# Mutating a nanobody against a TonB C-terminal domain

The target is a TonB C-terminal domain-containing protein from Helicobacteraceae.

Target sequence: MGEEEQEFLEDNLRTIGAITQRYLKYPSIAGQLGQEGINAVEFYLHPNGDISDLRLIRSVGYTLLDKNSLKTIEVAYKDYPRPKTKTKIRIKVYYKIYGR

Starting nanobody sequence: DVQLVESGGGLVQAGGSLGLSCAASGTTSVALAMGWYRQAPGKQREMVATSALASPPIYADSAKGRFTISRDNAKNTVYLQMNSLKPEDTAVYYCNYVKREGPGTVKSYWGQGTQVTVSS

The two are predicted to dock like this:
Amino acid sequence: MGEEEQEFLEDNLRTIGAITQRYLKYPSIAGQLGQEGINAVEFYLHPNGDISDLRLIRSVGYTLLDKNSLKTIEVAYKDYPRPKTKTKIRIKVYYKIYGR
Amino acid sequence: DVQLVESGGGLVQAGGSLGLSCAASGTTSVALAMGWYRQAPGKQREMVATSALASPPIYADSAKGRFTISRDNAKNTVYLQMNSLKPEDTAVYYCNYVKREGPGTVKSYWGQGTQVTVSS
């Protein structure tokens, strides 16, 4: 990992996580069925603000939640800060039910 | 906080029918989901029927064709019509209310339960 990529992540990964969280919606059916857990996605973020190679790198074990995480990135990425060089981003996405 | 009040339980002979109702109070928001679960002695609590926003109801295999869930959103109330009851349906029936709490989080609320006893 280059110095510019590392600096971008140190400065911005929390912001990218917060923006992603702002767009995250718990799918109604997943909540109904008691589905929860943590998945993780990976993508490249480009200097022009586009993303590429968006993929799931860790499944939560529920298709509804896995697809919802990918969909959330596809909406949220337009608000992400832009790096100077193409940078690999890895985000954990958290789904939690209280009162079980 | 959401409070749930179940009613309609009781003793019924096999082949009979019962209607359960559950009214939610303490909230103005529409539930993400409401449903009915049951727990027989010595068994884990299991889903019987659930109703979510913009989705068809989901039923456990044991309930399909015999039980019908419905909602009245204006009254914040969920119902379970149980027909062709069997002794195996004997359990405490719990109302469940699922509320969206924030990004990526929901909270489940549970009623106190109502006893359904089906005699042979």
């Amino acid at each position: 990992m280059g110095e510019e990529e590392q600096e971008f992540l140190e400065d911005n990964l929390r912001t990218i996580g917060a923006i992603t969280q702002r767009y995250l919606k718990y799918p109604s059916i997943a909540g109904q069925l008691g589905q929860e857990g943590i998945n993780a996605v990976e993508f490249y973020l480009h200097p022009n603000g586009d993303i590429s190679d968006l993929r799931l790198i860790r499944s939560v074990g529920y298709t509804l939640l896995d697809k919802n995480s990918l969909k959330t990135i596809e909406v949220a990425y337009k608000d992400y800060p832009r790096p100077k060089t193409k940078t690999k981003i890895r985000i954990k996405v958290y789904y939690k039910i209280y009162g079980r | 906080d959401v409070q749930l009040v179940e009613s309609g339980g009781g003793l019924v002979q096999a082949g009979g029918s019962l209607g359960l109702s559950c009214a939610a109070s303490g909230t103005t928001s529409v539930a993400l989901a409401m449903g009915w679960y049951r727990q027989a002695p010595g068994k884990q609590r299991e889903m019987v029927a659930t109703s979510a926003l913009a989705s068809p109801p989901i039923y456990a295999d044991s309930a399909k064709g015999r039980f019908t869930i419905s909602r009245d959103n204006a009254k914040n109330t969920v119902y379970l019509q149980m027909n062709s009851l069997k002794p195996e349906d004997t359990a405490v029936y719990y109302c469940n209310y699922v509320k969206r709490e924030g990004p990526g989080t929901v909270k489940s609320y549970w009623g106190q339960g109502t006893q359904v006893t089906v005699s042979s």

All structures and effects on binding described here are computed predictions, not laboratory measurements.

## 1. Histidine in place of Ser108

For the binder carrying histidine in place of Ser108, the predicted association with the target is strongly disfavored relative to the starting design, which remains the running best. Ser108, in the binder's CDR3 loop, forms a backbone-to-backbone hydrogen bond with target Tyr98. The variant cannot be placed reliably on the target, so its contacts are unknown. The imidazole ring may be too bulky where the main chains come so close.

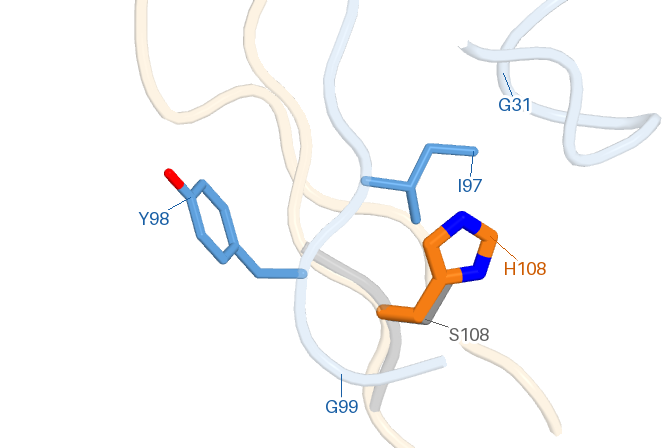
Histidine (orange) in place of Ser108 (gray), overlaid on the earlier pose, with target Gly31, Ile97, Tyr98 and Gly99 in blue. Each close-up shows one of several predicted models, with close polar atoms joined by dashes; some don't hold up in repeat predictions, and the text doesn't count them.

## 2. Alanine in place of Leu32, methionine in place of Val106

The binder is modified with alanine in place of Leu32 and methionine in place of Val106, and its predicted affinity rises. This variant becomes the running best.

In CDR1, alanine rests against target Ser28 as leucine did. In CDR3, methionine keeps the backbone hydrogen bonds to target Lys96 and Tyr98 and the packing against Tyr26, but exchanges contact with Ile97 for Gly31. Its long, flexible side chain may reach surface that valine cannot. Binder Arg100 also gains a hydrogen bond to target Ser28, and binder Pro103 a backbone bond with target Tyr26. Neither mutation can be credited alone.

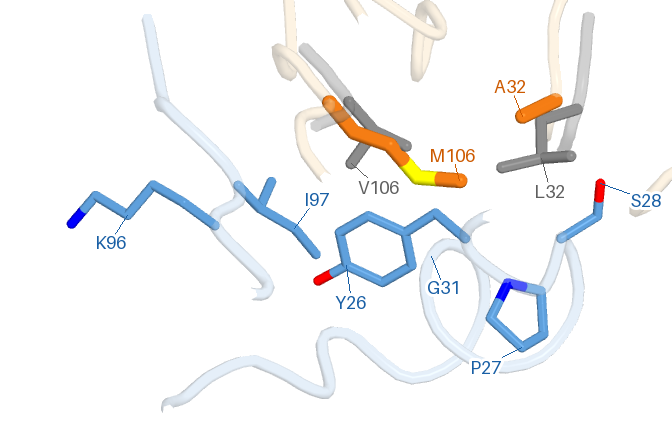
Methionine in place of Val106 and alanine in place of Leu32, with target Tyr26, Ser28, Gly31 and Ile97.

## 3. Asparagine in place of Thr105

The variant with asparagine in place of Thr105 is predicted to bind about as strongly as the running best, and is not carried forward. Either residue at this CDR3 position lies against target Tyr98, and binder Ile58 regains a contact with target Leu33 that the starting design had. Threonine's branched shape appears dispensable here.

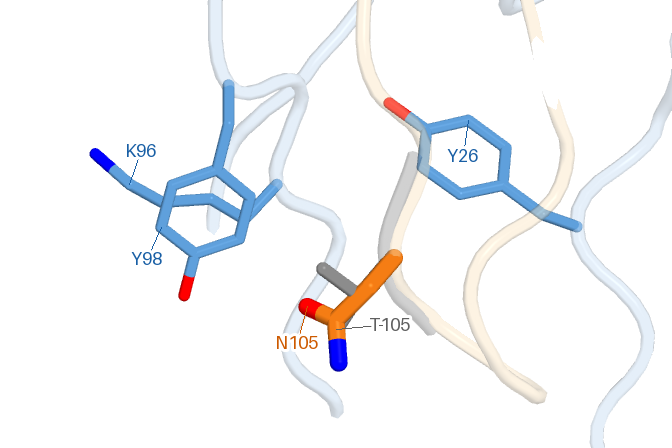
Asparagine in place of Thr105, with target Tyr26, Lys96 and Tyr98.

## 4. Phenylalanine in place of Ala52, aspartate in place of Ser108

With phenylalanine in place of Ala52 and aspartate in place of Ser108, the modelled association is strongly disfavored relative to the running best, and both are dropped. Beforehand, Ala52 in CDR2 touches target Ser28, and Ser108 pairs with the backbone of target Tyr98. The variant has no dependable binding geometry. The ring might crowd the target helix, or the carboxylate might be costly to bury, but their effects cannot be separated.

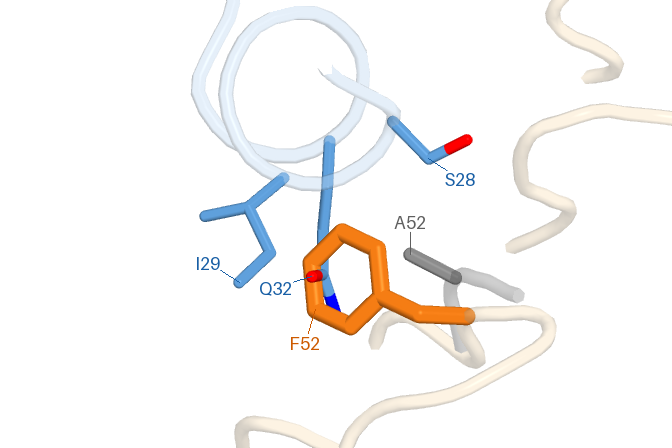
Phenylalanine in place of Ala52, overlaid on the earlier pose, with target Ser28, Ile29 and Gln32.

## 5. Serine in place of Val98

The binder receives serine in place of Val98, and its computed affinity falls, so valine stays. This CDR3 valine only grazes target Gly31, and serine only grazes Gln32. Binder Ala33 and Tyr37 gain hydrogen bonds to target Gln32, but binder Pro103 loses its contact with target Leu24 and its backbone bond with Tyr26. Valine's hydrophobic bulk may therefore serve mainly to support the shape of the loop.

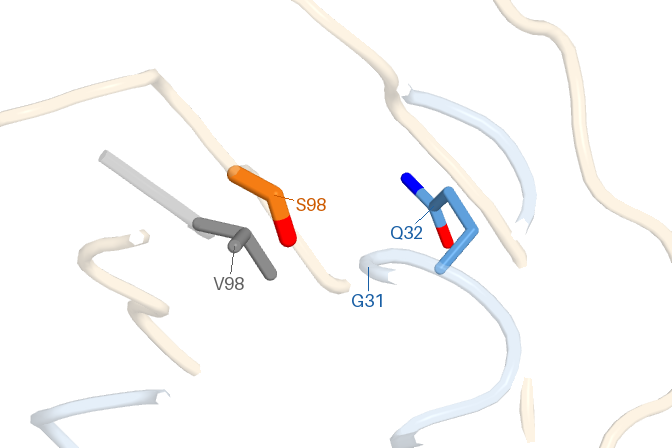
Serine in place of Val98, with target Gly31 and Gln32.

## 6. Asparagine in place of Arg100, valine in place of Met106

The variant with asparagine in place of binder Arg100 and valine in place of Met106 is expected to bind less strongly than the running best, and is set aside. Arginine reaches from CDR3 to hydrogen-bond with target Ser28 and the backbone of Tyr26, whereas the shorter asparagine merely brushes Tyr26. Valine returns from target Gly31 to Ile97, keeping its backbone bonds, and binder Pro103 loses its hold on target Leu24 and Tyr26. The missing arginine bonds are a plausible cause, although removing methionine may contribute.

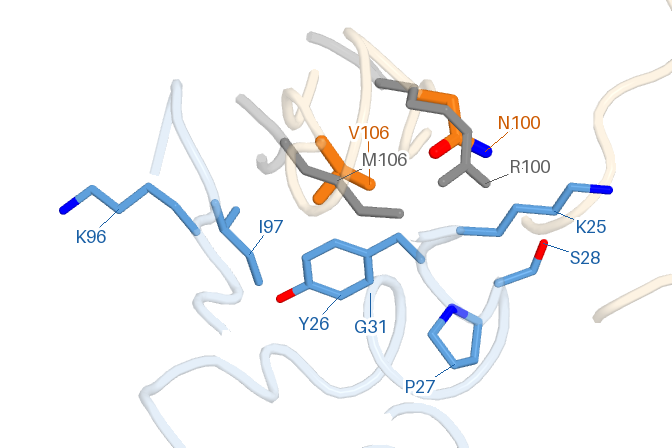
Valine in place of Met106 and asparagine in place of Arg100, with target Tyr26, Ser28, Gly31 and Ile97.

## 7. Tyrosine in place of Gly104

For the binder carrying tyrosine in place of Gly104, the predicted association is disfavored relative to the running best, and glycine is kept. The backbone bond from this CDR3 position to target Lys96 survives, and the ring adds packing against target Gln21 and Tyr94. The contacts thus do not explain the decline. Glycine may allow a backbone conformation that is strained in other residues.

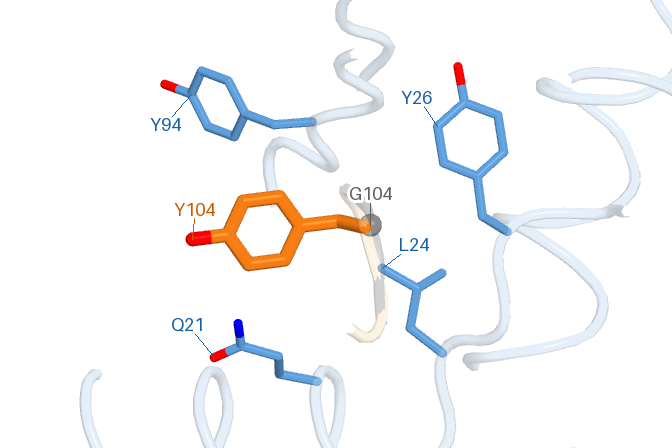
Tyrosine in place of Gly104, with target Gln21, Leu24, Tyr26 and Tyr94.

## 8. Proline in place of Lys107

The binder is modified with proline in place of Lys107, and its predicted affinity falls sharply, leaving the running best unchanged. Lysine lies against target Tyr98, between CDR3 residues 106 and 108, which both pair with the target backbone. The variant yields no trustworthy arrangement of the complex. Proline restricts backbone rotation and probably distorts this strand-like stretch.

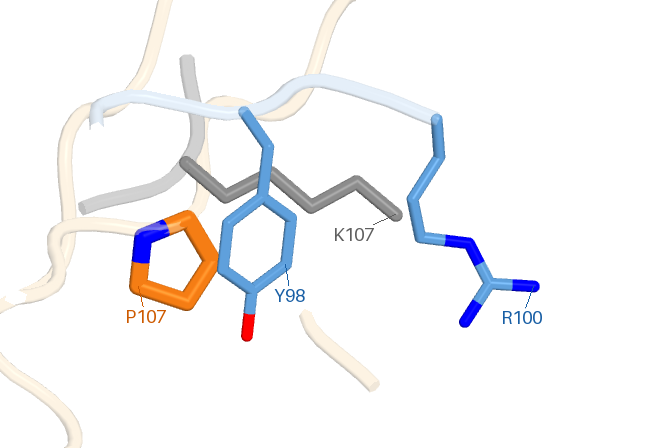
Proline in place of Lys107, with target Tyr98 and Arg100.

## 9. Serine in place of Thr105

In the model, the variant with serine in place of Thr105 seems to bind about as strongly as the running best, so threonine is retained. Serine preserves the contact with target Tyr98, and binder Ile58 again meets target Leu33. Together with the asparagine variant, this suggests that position 105 accepts various small polar side chains.

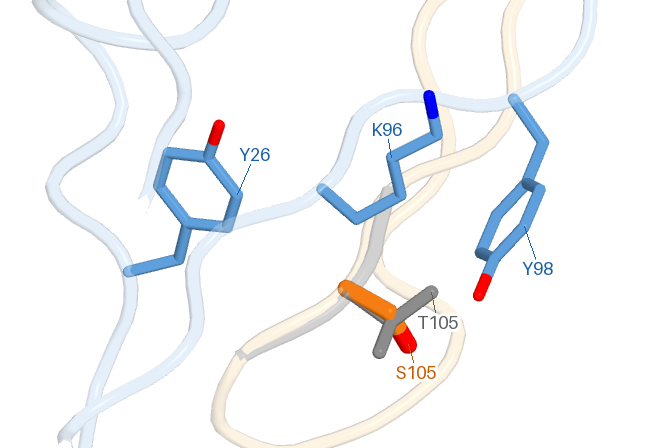
Serine in place of Thr105, with target Tyr26, Lys96 and Tyr98.

## 10. Proline in place of Thr50

For the binder carrying proline in place of Thr50, the predicted association is favored over the running best, and the mutation is carried forward. Threonine, in CDR2, hydrogen-bonds to target Gln32 and presses against it, while proline hardly reaches it. Binder Ala52 also leaves target Ser28. In exchange, binder Ser51, Ile58 and Met106 gain packing against target Gln32, Leu33 and Ile97, respectively. The benefit appears indirect, perhaps a better seating of CDR2 on the target helix.

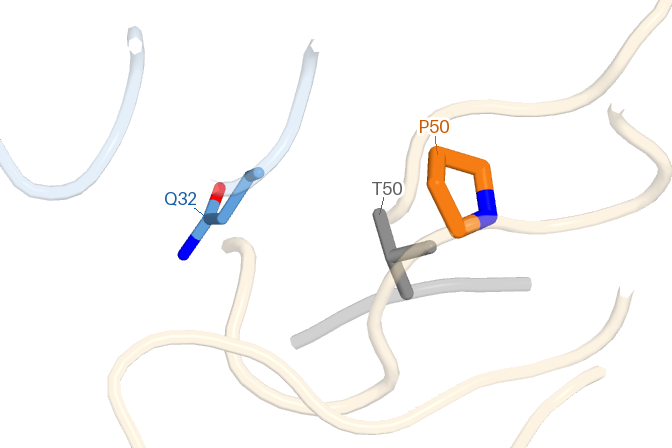
Proline in place of Thr50, with target Gln32.

## 11. Valine in place of Pro103

The binder receives valine in place of Pro103, and its computed affinity drops steeply, so proline stays. Both residues touch target Gln21 and Leu24, but valine lacks the backbone bond with target Tyr26. A new bond from binder Tyr37 to the backbone of target Gln32 does not compensate. Since the packing partners are unchanged, proline's value probably lies in how its ring shapes CDR3.

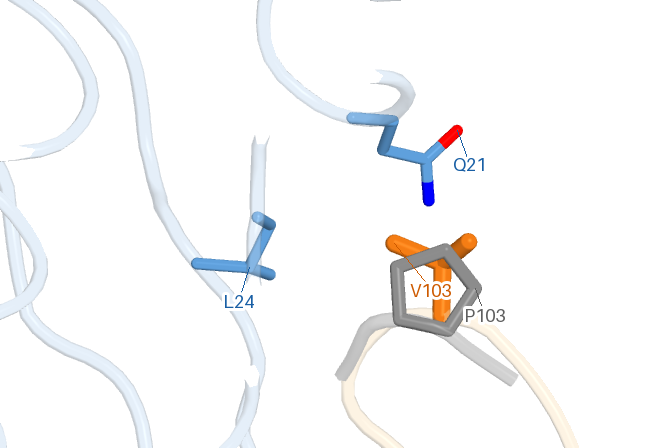
Valine in place of Pro103, with target Gln21 and Leu24.

## 12. Histidine in place of Ser51, isoleucine in place of Arg100

The variant with histidine in place of Ser51 and isoleucine in place of binder Arg100 is predicted to bind less strongly than the running best, and is discarded. Histidine only skims target Gln32, where serine sat closely. Isoleucine cannot reproduce arginine's hydrogen bonds to target Tyr26 and Ser28 and makes no lasting contact. Binder Pro103 lets go of target Leu24 and Tyr26, although binder Tyr37, Pro50 and Ala52 gain contacts with the helix. Both variants lacking the arginine fare worse, but neither isolates its role.

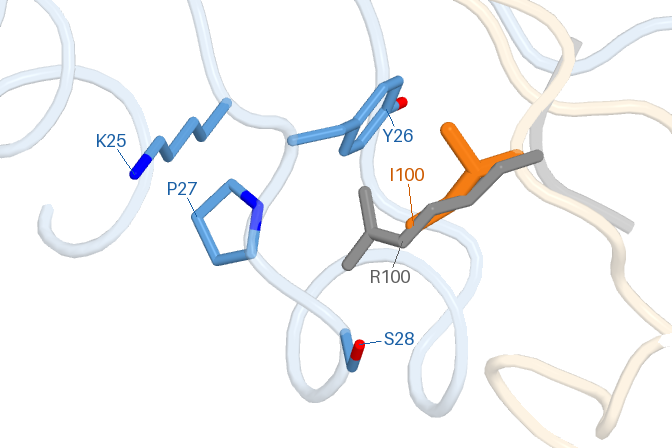
Isoleucine in place of binder Arg100, with target Lys25, Tyr26, Pro27 and Ser28.

## 13. Asparagine in place of Ser108

With asparagine in place of Ser108, the modelled association is disfavored relative to the running best, and serine is kept. Serine pairs with the backbone of target Tyr98 and now also lies against target Gly99 and Arg100. Asparagine gives these up for a hydrogen bond to the backbone of target Gly31. Contacts form elsewhere around target Gln32, while binder Ile58 and Met106 lose target Leu33 and Ile97. Even a modestly larger side chain seems to disturb the backbone pairing.

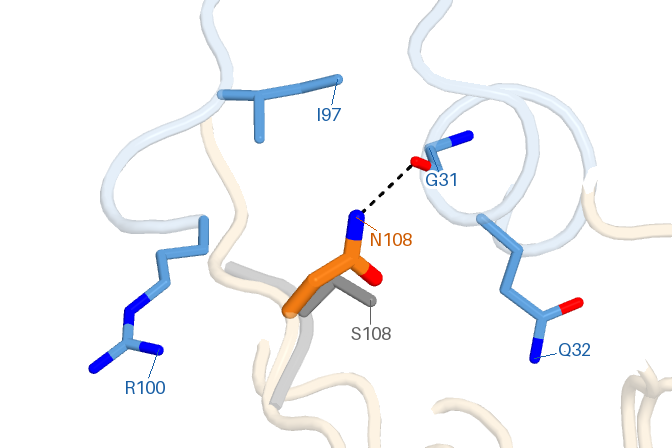
Asparagine in place of Ser108, with the earlier binder overlaid on the new pose beside target Gly31, Gln32, Ile97 and Arg100.

## 14. Tryptophan in place of Lys107

The binder is modified with tryptophan in place of Lys107, and its predicted affinity falls greatly, so lysine remains. The indole keeps the contact with target Tyr98 and adds Gly99. However, contacts around target Gln32 rearrange, and binder Ile58 and Met106 again part from target Leu33 and Ile97. Accommodating the rigid ring may shift the binder, though these changes do not clearly account for so large a loss.

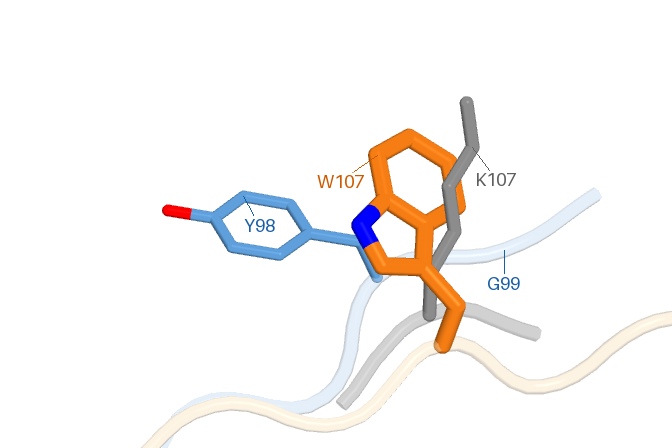
Tryptophan in place of Lys107, with target Tyr98 and Gly99.

## 15. Asparagine in place of Ser51

The variant with asparagine in place of Ser51 is expected to bind less strongly than the running best, and is not adopted. Asparagine sits against target Gln32 as serine does. The losses lie elsewhere, as binder Ile58, Met106 and Lys107 no longer pack against target Leu33, Ile97 and Tyr98, respectively. Extra bulk in CDR2 may nudge the binder away from these surfaces.

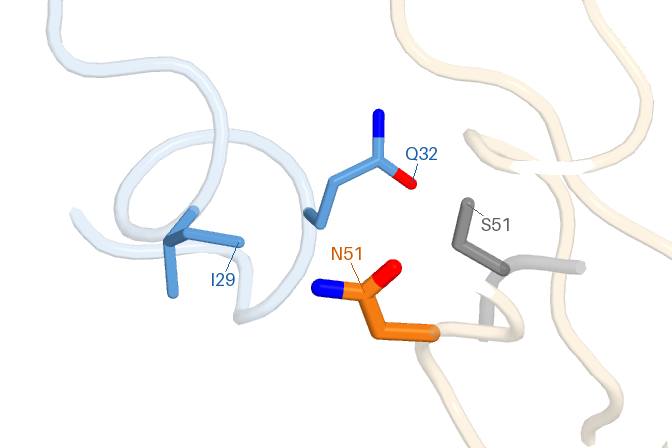
Asparagine in place of Ser51, with target Ile29 and Gln32.

## 16. Proline in place of Gly104

For the binder carrying proline in place of Gly104, the predicted association is strongly disfavored relative to the running best, and glycine stays. The backbone bond with target Lys96 persists, and the contacts offer no explanation. As with tyrosine, the likely inference is that CDR3 needs glycine's conformational freedom, which proline restricts severely.

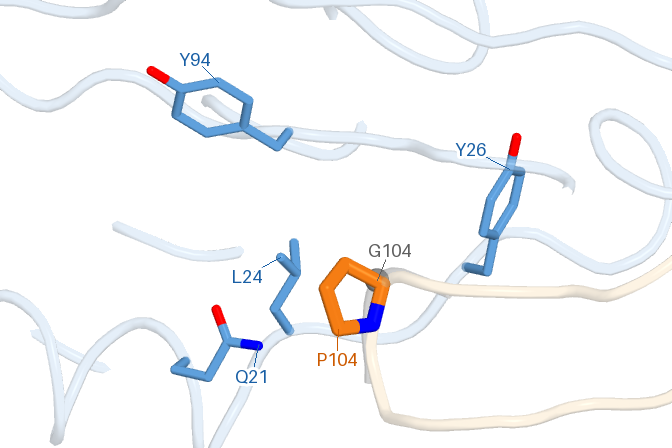
Proline in place of Gly104, with target Gln21, Leu24, Tyr26 and Tyr94.

## 17. Aspartate in place of Ala32

The binder receives aspartate in place of Ala32, and its computed affinity rises, making this variant the running best. Alanine, in CDR1, has only glancing contact with target Ser28 and Gln32, whereas aspartate hydrogen-bonds to Gln32 through its own backbone. Binder Ser51 gains a hydrogen bond to the same glutamine, binder Tyr37 bonds to its backbone, and binder Pro50 settles against target Leu33. Binder Met106 and Lys107 give up packing on target Ile97 and Tyr98. No salt bridge appears, so the gain may reflect a closer fit around the helix more than any direct use of the charge.

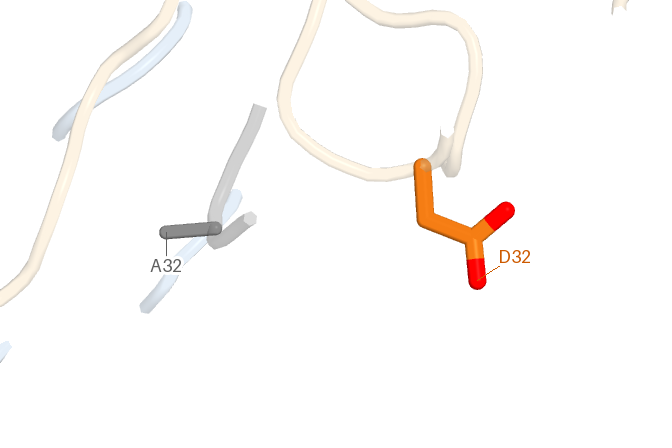
Aspartate in place of Ala32, with the earlier binder overlaid on the new pose.

## What the predictions favor

The best design overall has aspartate in place of Leu32, proline in place of Thr50 and methionine in place of Val106. Its predicted binding is far better than that of the starting nanobody, and its interface is modelled with confidence.

Final sequence: DVQLVESGGGLVQAGGSLGLSCAASGTTSVADAMGWYRQAPGKQREMVAPSALASPPIYADSAKGRFTISRDNAKNTVYLQMNSLKPEDTAVYYCNYVKREGPGTMKSYWGQGTQVTVSS

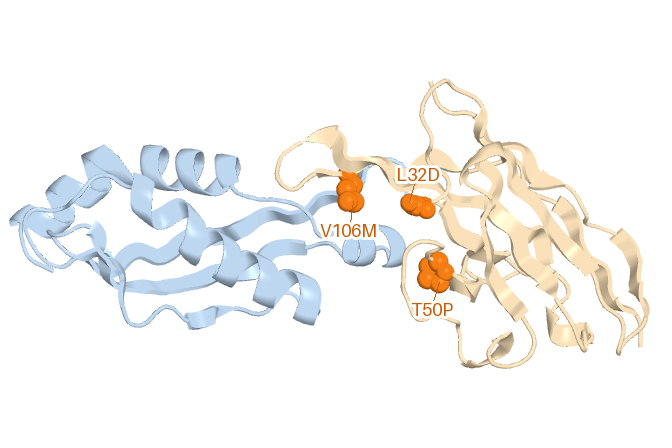
The final complex, with the target in pale blue, the binder in pale orange and the side chains that differ from the start as orange spheres.

The predictions favor a binder whose CDR3 pairs with the target strand at Lys96 and Tyr98, through the backbone of binder residues 104, 106 and 108. The preferred residues, probably because they preserve this geometry, are proline at 103, glycine at 104, flexible lysine at 107 and small serine at 108, with hydrophobic valine at 98. Position 105 accepts threonine, serine or asparagine. Methionine at 106 covers target Tyr26 and Gly31, and arginine at 100 offers a long hydrogen-bond donor to target Tyr26 and Ser28, although neither is tested alone.

The other main site is the target helix at Gln32 and Leu33. Here the favored design hydrogen-bonds to the glutamine through the backbone of binder Asp32 and Ala33 and the side chains of Tyr37 and Ser51, and surrounds the leucine with nonpolar Met47, Pro50 and Ile58.

The predictions argue against larger side chains at binder positions 51, 104 and 108, proline or tryptophan at 107, valine at 103 and serine at 98. Added contact at the mutated residue is no guarantee of improvement, as the aromatic rings at 104 and 107 both touch more of the target while lowering predicted affinity.